Q: How can a small helical binder hold on to a surface where greasy side chains lie right beside charges of both signs?

A: It has to cover the nonpolar patches without stranding a charge away from water or a partner. That is the problem on this bacterial endonuclease domain-containing protein, whose site is mostly helical. All structures and binding changes here are computed predictions, not observations.

Q: These are the sequences.

Target: MADEFARRLRRDQTDAELLLWLHLRDRRLEGHKFRRQRPIGPYVADFVCIEAGLILELDGSQHIQNTGRDAQRDACLISLGYRVLRFRDNDVLMNLDGVKEAIAAALRAAIEPSPA

Starting binder: MSRAERLRRTIRGFRRPARSNPRALRAYGRHLVRVAESAEDEEILRVVAEFALELLEDIRGDPRLRRIFRRQLRKLRRILRRRGAEELLERAGR

The two are predicted to dock like this:
């Protein structure tokens, strides 16, 4: 029972990562270049658009156990100039368009310069 | 937008890669099974069955992809049978 649940969670994480990458690769999301599994500081980003300073992280259902480490990770990445967006695997698997729209909105906000 | 419509769009987003990529096809098949397992109503099951049949038609010319998808389709058929909806995949003459 527990093994079966854990195995399903790992497959969901793999599937969600693949699904999102299929829509990010080759500049498919509004022409932006994403890379996956890219080292940034002491962490490995699930996806990153370096041009826009945007990191995307896919979290499984266990992210609650690591809330403090997520905050430390995010603070570090922010200090390196990145904005971090987090999505649950289920959001990607069940509402891909919503995830893509959130990413697109973040990219637009990052590319447009602030007033001087 | 309804949950069924959001789901249609998400499934449709997988369909194009699944037509030519064994890894994507396997993930797409797992996704259809996952949706069927958690479906709250028959409309969702109908959406899943519709896309399974469409994908089967898309890949009919690729023996490797057909073999991969047959395995996924067997899983989906078992799920639909448990839900009393197996007929959504077994249209006569097809």

Each round makes substitutions in the best design so far and is compared with it. Is the target predicted to be bound less tightly after R6→T and R34→D?

A: Yes, less tightly. In the starting binder, R34 on helix 2 forms salt bridges with target D12 and D15 and rests against target L93, while R6 only grazes the target. The variant has no reliable pose. Aspartate facing two carboxylates plausibly repels them, though the substitutions are not separated. Both are dropped.

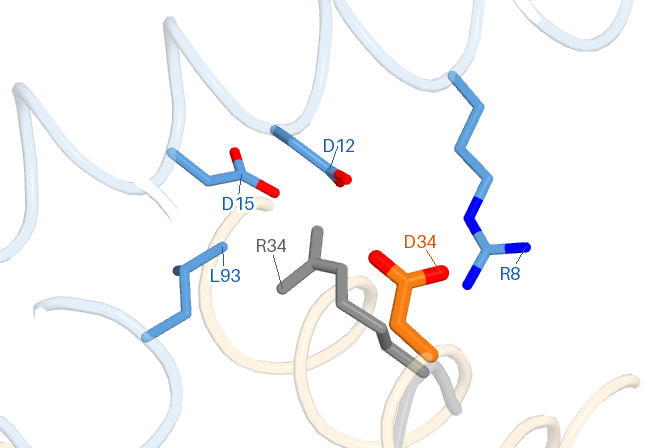
R34→D near target D12, D15 and L93, with the old side chain gray, the new one orange and target residues blue. Each close-up shows one of several predicted models, with close polar atoms joined by dashes; the text counts only contacts that most of the models share.

Q: Before I order G13→S with E54→K, do they hurt predicted binding?

A: No, they help greatly, and both are kept. Position 13 on helix 1 hydrogen-bonds through its backbone to target H23 before and after, and position 54 on helix 3 has no lasting contact either way. Binder T10 gains packing against target L93. Serine may steady the helix better than glycine, but the contacts hardly explain so large a gain.

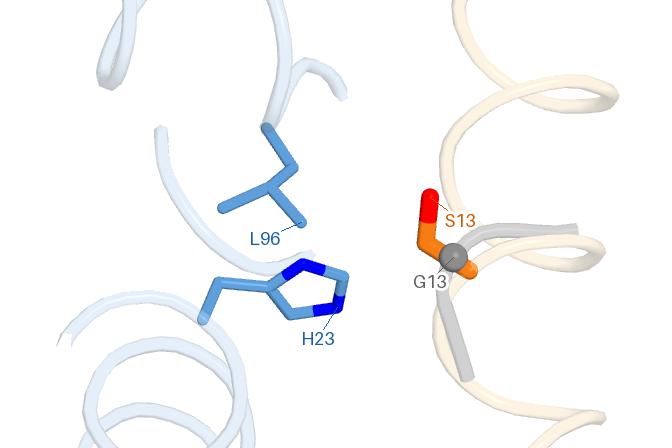
G13→S beside target H23 and L96.

Q: Should A24→F with E37→M count as a predicted gain in binding?

A: No, as a loss, so neither stays. On helix 2, A24 only brushes target L18, whereas phenylalanine packs against target L18 and L22. But methionine gives up the salt bridge from E37 to target R8, which may outweigh the added nonpolar contact.

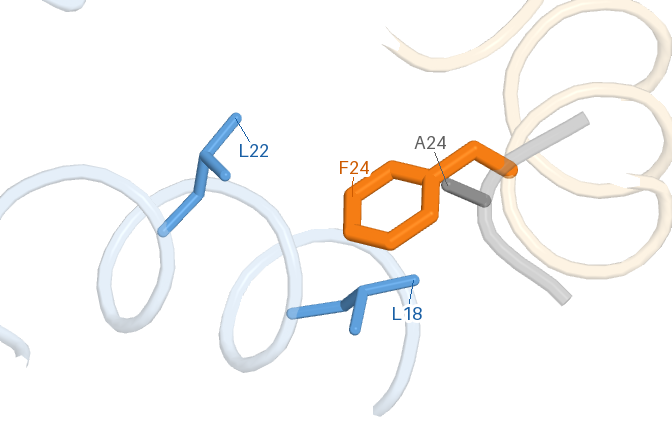
A24→F beside target L18 and L22.

Q: Is the target expected to be held less tightly after R30→K and R34→K?

A: Yes, far less, and the pair is discarded. Binder R30 lies against target R11, despite their like charges, and pairs with target D15. Binder R34 bridges target D12 and D15. The lysine variant cannot be placed with confidence. Since charge is preserved, arginine's flat, multiply hydrogen-bonding tip probably matters in at least one position.

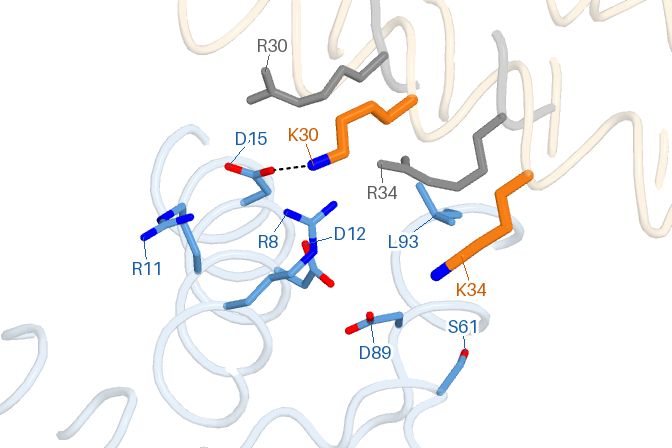
R30→K and R34→K near target R11, D12 and D15.

Q: Would A27→L with R30→Y hurt binding in the model?

A: Yes, badly, so both go. A27 on helix 2 sits against target D15, the salt-bridge partner of binder R30. No dependable pose emerges. Leucine may crowd that aspartate just as tyrosine removes its countercharge.

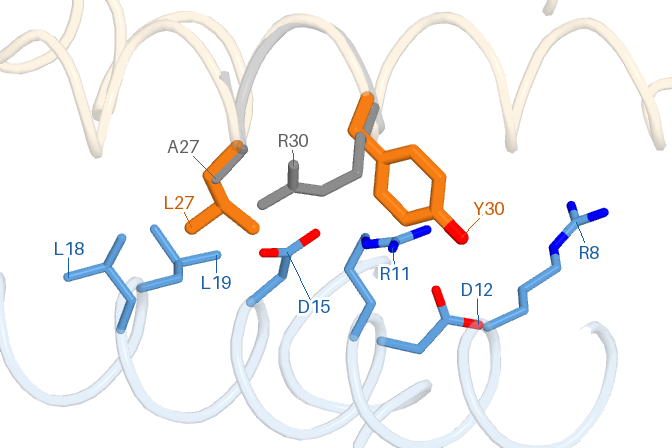
A27→L and R30→Y near target R11, D15 and L19.

Q: Is R9→W with A24→I a predicted gain?

A: No, a large loss, and neither is kept. R9 on helix 1 forms a salt bridge with target D97, which tryptophan cannot replace. A24 has only a glancing contact with target L18, and branched isoleucine suits a helix less well. With no credible pose, either could be responsible.

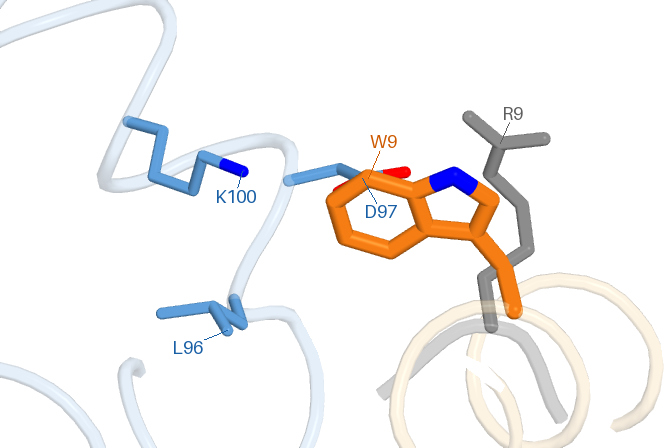
R9→W near target L96, D97 and K100.

Q: Does the model have the target bound less tightly after P17→D and R30→E?

A: No, more tightly, and both carry forward. On helix 1, aspartate keeps proline's packing against target L22 and adds a hydrogen bond to target H23. E30 has no stable contact, so the bridge to target D15 disappears, along with the like-charge approach to target R11. Among other shifts, binder F14 gains target V92, while binder H31 loses its hydrogen bond to the backbone of target L93. The new bond to H23 may contribute, and the design evidently can do without R30.

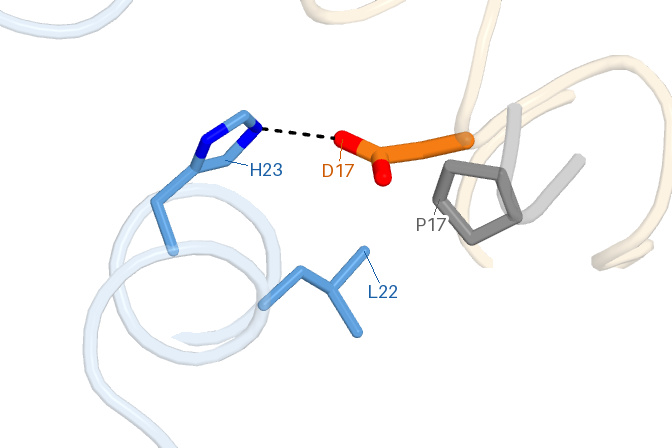
P17→D beside target L22 and H23.

Q: Before F14→Y with F51→E goes on my order sheet, is binding expected to suffer?

A: Yes, it suffers, so both come off. F14 on helix 1 nestles among target L19, H23, V92 and L96. Tyrosine reaches only target L19 and L22, the binder shifts, and its D17 loses the bond to target H23. A hydroxyl probably suits this greasy hollow poorly. Position 51 makes no steady contact in either form, though a charge there could disturb the binder's fold.

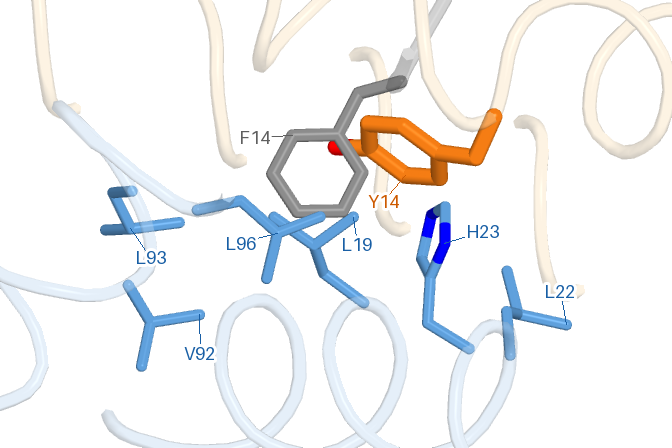
F14→Y among target L19, L22, H23, V92 and L96.

Q: Does S13→G with D17→Y qualify as a computed gain?

A: No, it is a heavy loss and is set aside. Binder S13 skims target H23 and L96, while D17 touches target L22 and hydrogen-bonds to H23. The variant's placement is uncertain. The starting design has a pose with glycine at 13, so suspicion leans toward the bulky tyrosine, though added flexibility could contribute.

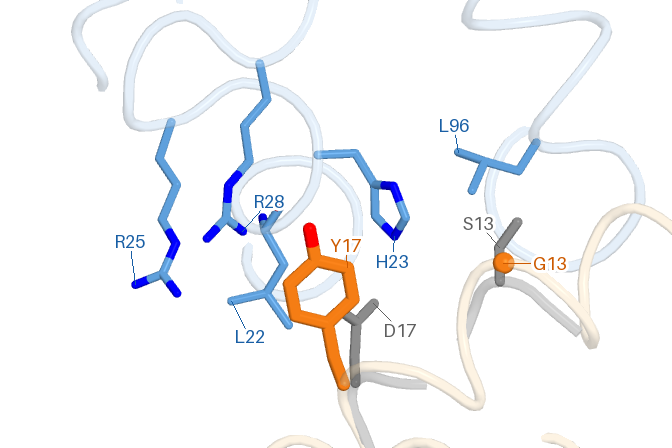
S13→G and D17→Y near target L22, H23 and L96.

Q: Will modelled binding be weaker after R9→L and S13→L?

A: Yes, much weaker, and neither stays. Leucine cannot make R9's salt bridge to target D97, and it may be too large for the spot by target H23 and L96 that S13 lightly touches. There is no trustworthy pose to tell these apart.

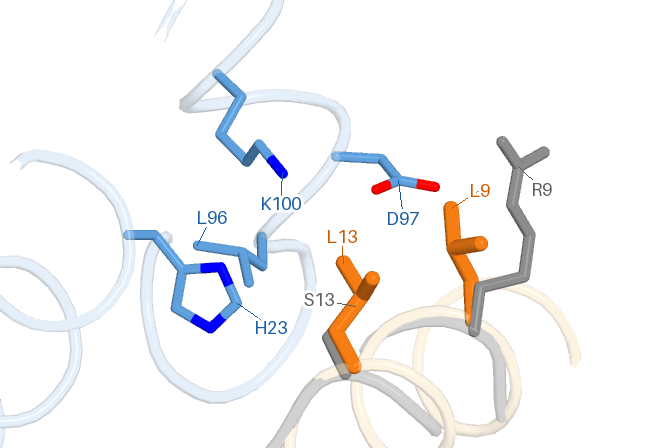
R9→L and S13→L near target H23, L96 and D97.

Q: Should I expect L25→A with E30→R to hurt binding?

A: No, they are predicted to help, and both are adopted. Position 25 on helix 2 has no lasting target contact either way. Unlike glutamate, the restored R30 lies against target R11 and pairs with target D15. Binder H31 regains its bond to target L93, and binder F14 trades target V92 for L93. The salt bridge may help, which would suggest that the earlier gain came from D17, but no substitution is isolated.

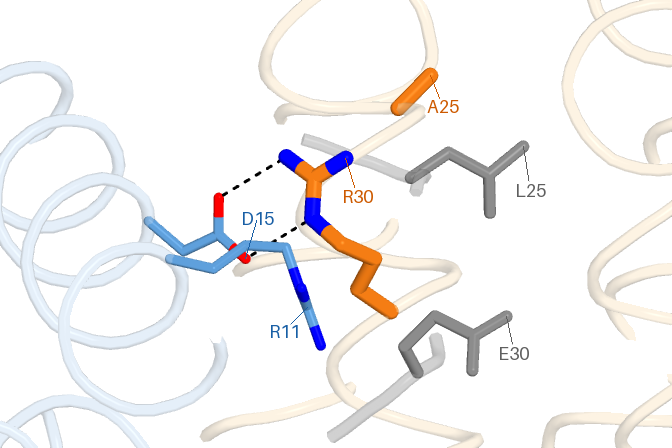
E30→R and L25→A, with target R11 and D15.

Q: Does H31→R with R34→Q gain binding in the prediction?

A: No, it loses a great deal, and both are rejected. Arginine at 31 still packs against target L93 but lacks histidine's hydrogen bond to its backbone. Glutamine at 34 merely grazes target D12, where R34 makes a salt bridge. Losing that charge pair is a likely cause.

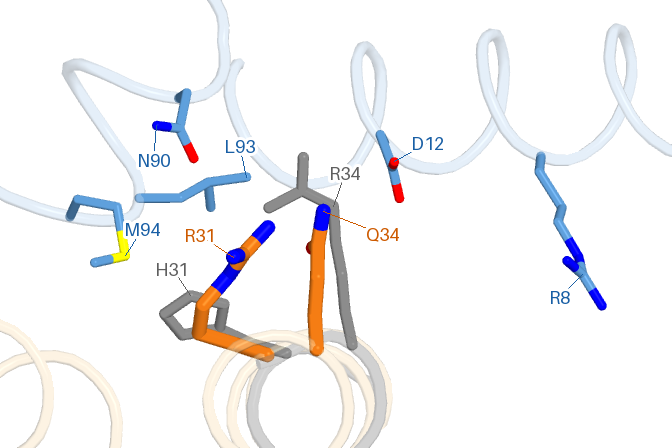
H31→R and R34→Q near target D12, L93 and M94.

Q: Is the computed grip looser after I11→L and H31→A?

A: No, tighter, and both are retained. Position 11 on helix 1 makes no steady contact in either form. Alanine at 31 gives up the hydrogen bond but still touches target L93. Binder R34 now also packs against L93 and adds a salt bridge to target D89, while binder F14 regains target V92. The smaller side chain may give R34 room, and the lost bond appears dispensable.

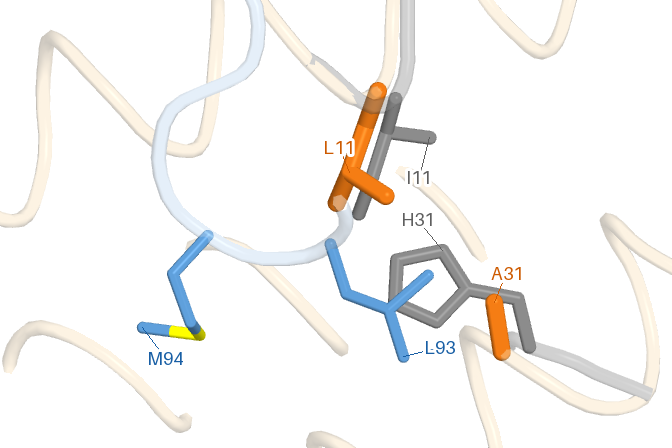
H31→A and I11→L, with target L93 and M94.

Q: Before I order T10→V with D17→Q, do they harm predicted binding?

A: Yes, severely, so they are left out. T10 on helix 1 packs against target L93, M94 and L96 and hydrogen-bonds to the backbone of L96. Valine has a similar shape but no hydroxyl. Glutamine is longer than D17 and uncharged, and may miss the bond to target H23. No convincing pose remains, so both explanations are inferences.

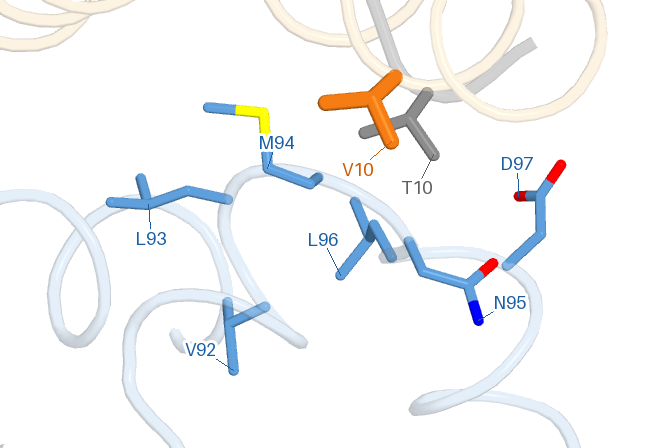
T10→V near target L93, M94 and L96.

Q: Should T10→I with I44→F be considered a modelled gain?

A: No, a large loss, and neither is taken up. Isoleucine packs against target M94, N95 and L96, but loses threonine's hydrogen bond and its contact with target L93. On helix 3, I44 brushes target M94, whereas F44 has no stable contact. Binder L7 also loses target M94. As with valine, the missing hydroxyl is a reasonable suspect.

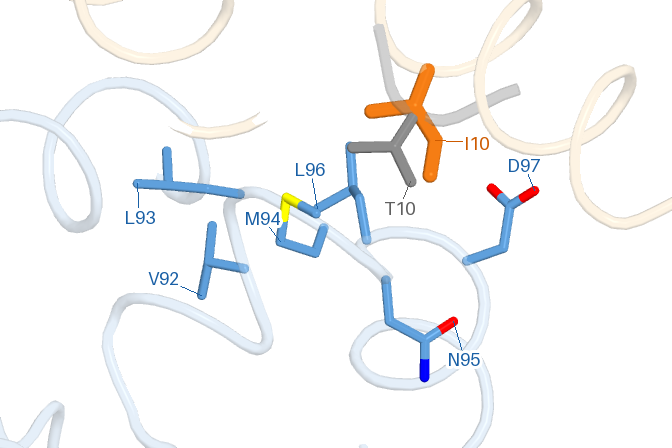
T10→I near target L93, M94, N95 and L96.

Q: Is the target predicted to be bound less tightly after A27→M and A31→K?

A: Yes, far less tightly, and both are dropped. Binder A27 lies against target D15 and L19, and A31 against target L93. The variant finds no reliable placement, perhaps because long side chains prop helix 2 away from the target.

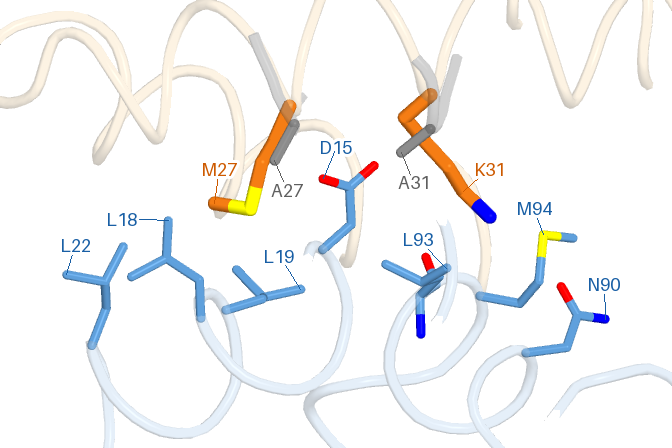
A27→M and A31→K near target D15, L19 and L93.

Q: Which design comes out best overall?

A: The one carrying I11→L, G13→S, P17→D, L25→A, H31→A and E54→K, with R30 restored. It is predicted to bind far better than the start, with a confidently modelled interface.

Final binder: MSRAERLRRTLRSFRRDARSNPRAARAYGRALVRVAESAEDEEILRVVAEFALKLLEDIRGDPRLRRIFRRQLRKLRRILRRRGAEELLERAGR

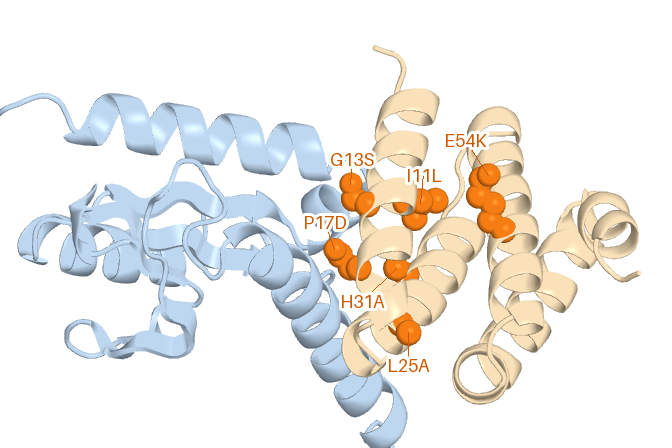
The final complex, with the target pale blue, the binder pale orange and side chains that differ from the start as orange spheres.

Q: What does this target want from a binder?

A: The predictions favor a nonpolar center with precisely placed polar partners, although paired substitutions leave individual roles inferred. On binder helix 1, they favor phenylalanine at 14 against target L19, V92, L93 and L96, and threonine at 10, which both packs and bonds to the target's backbone. Position 13 is best small, and aspartate at 17 suits target H23.

On helix 2, they favor alanines at 27 and 31, where the surfaces come close, and arginine at 34 for target D12 and D89. Binder R9 and E37 pair with target D97 and R8. Binder R30 pairs with target D15 but is more negotiable.

The predictions argue against replacing R34, even with lysine, trading the salt bridges at 9 or 37 for nonpolar side chains, removing the hydroxyl at 10 or adding one at 14, and putting more bulk at 13, 17, 27 or 31.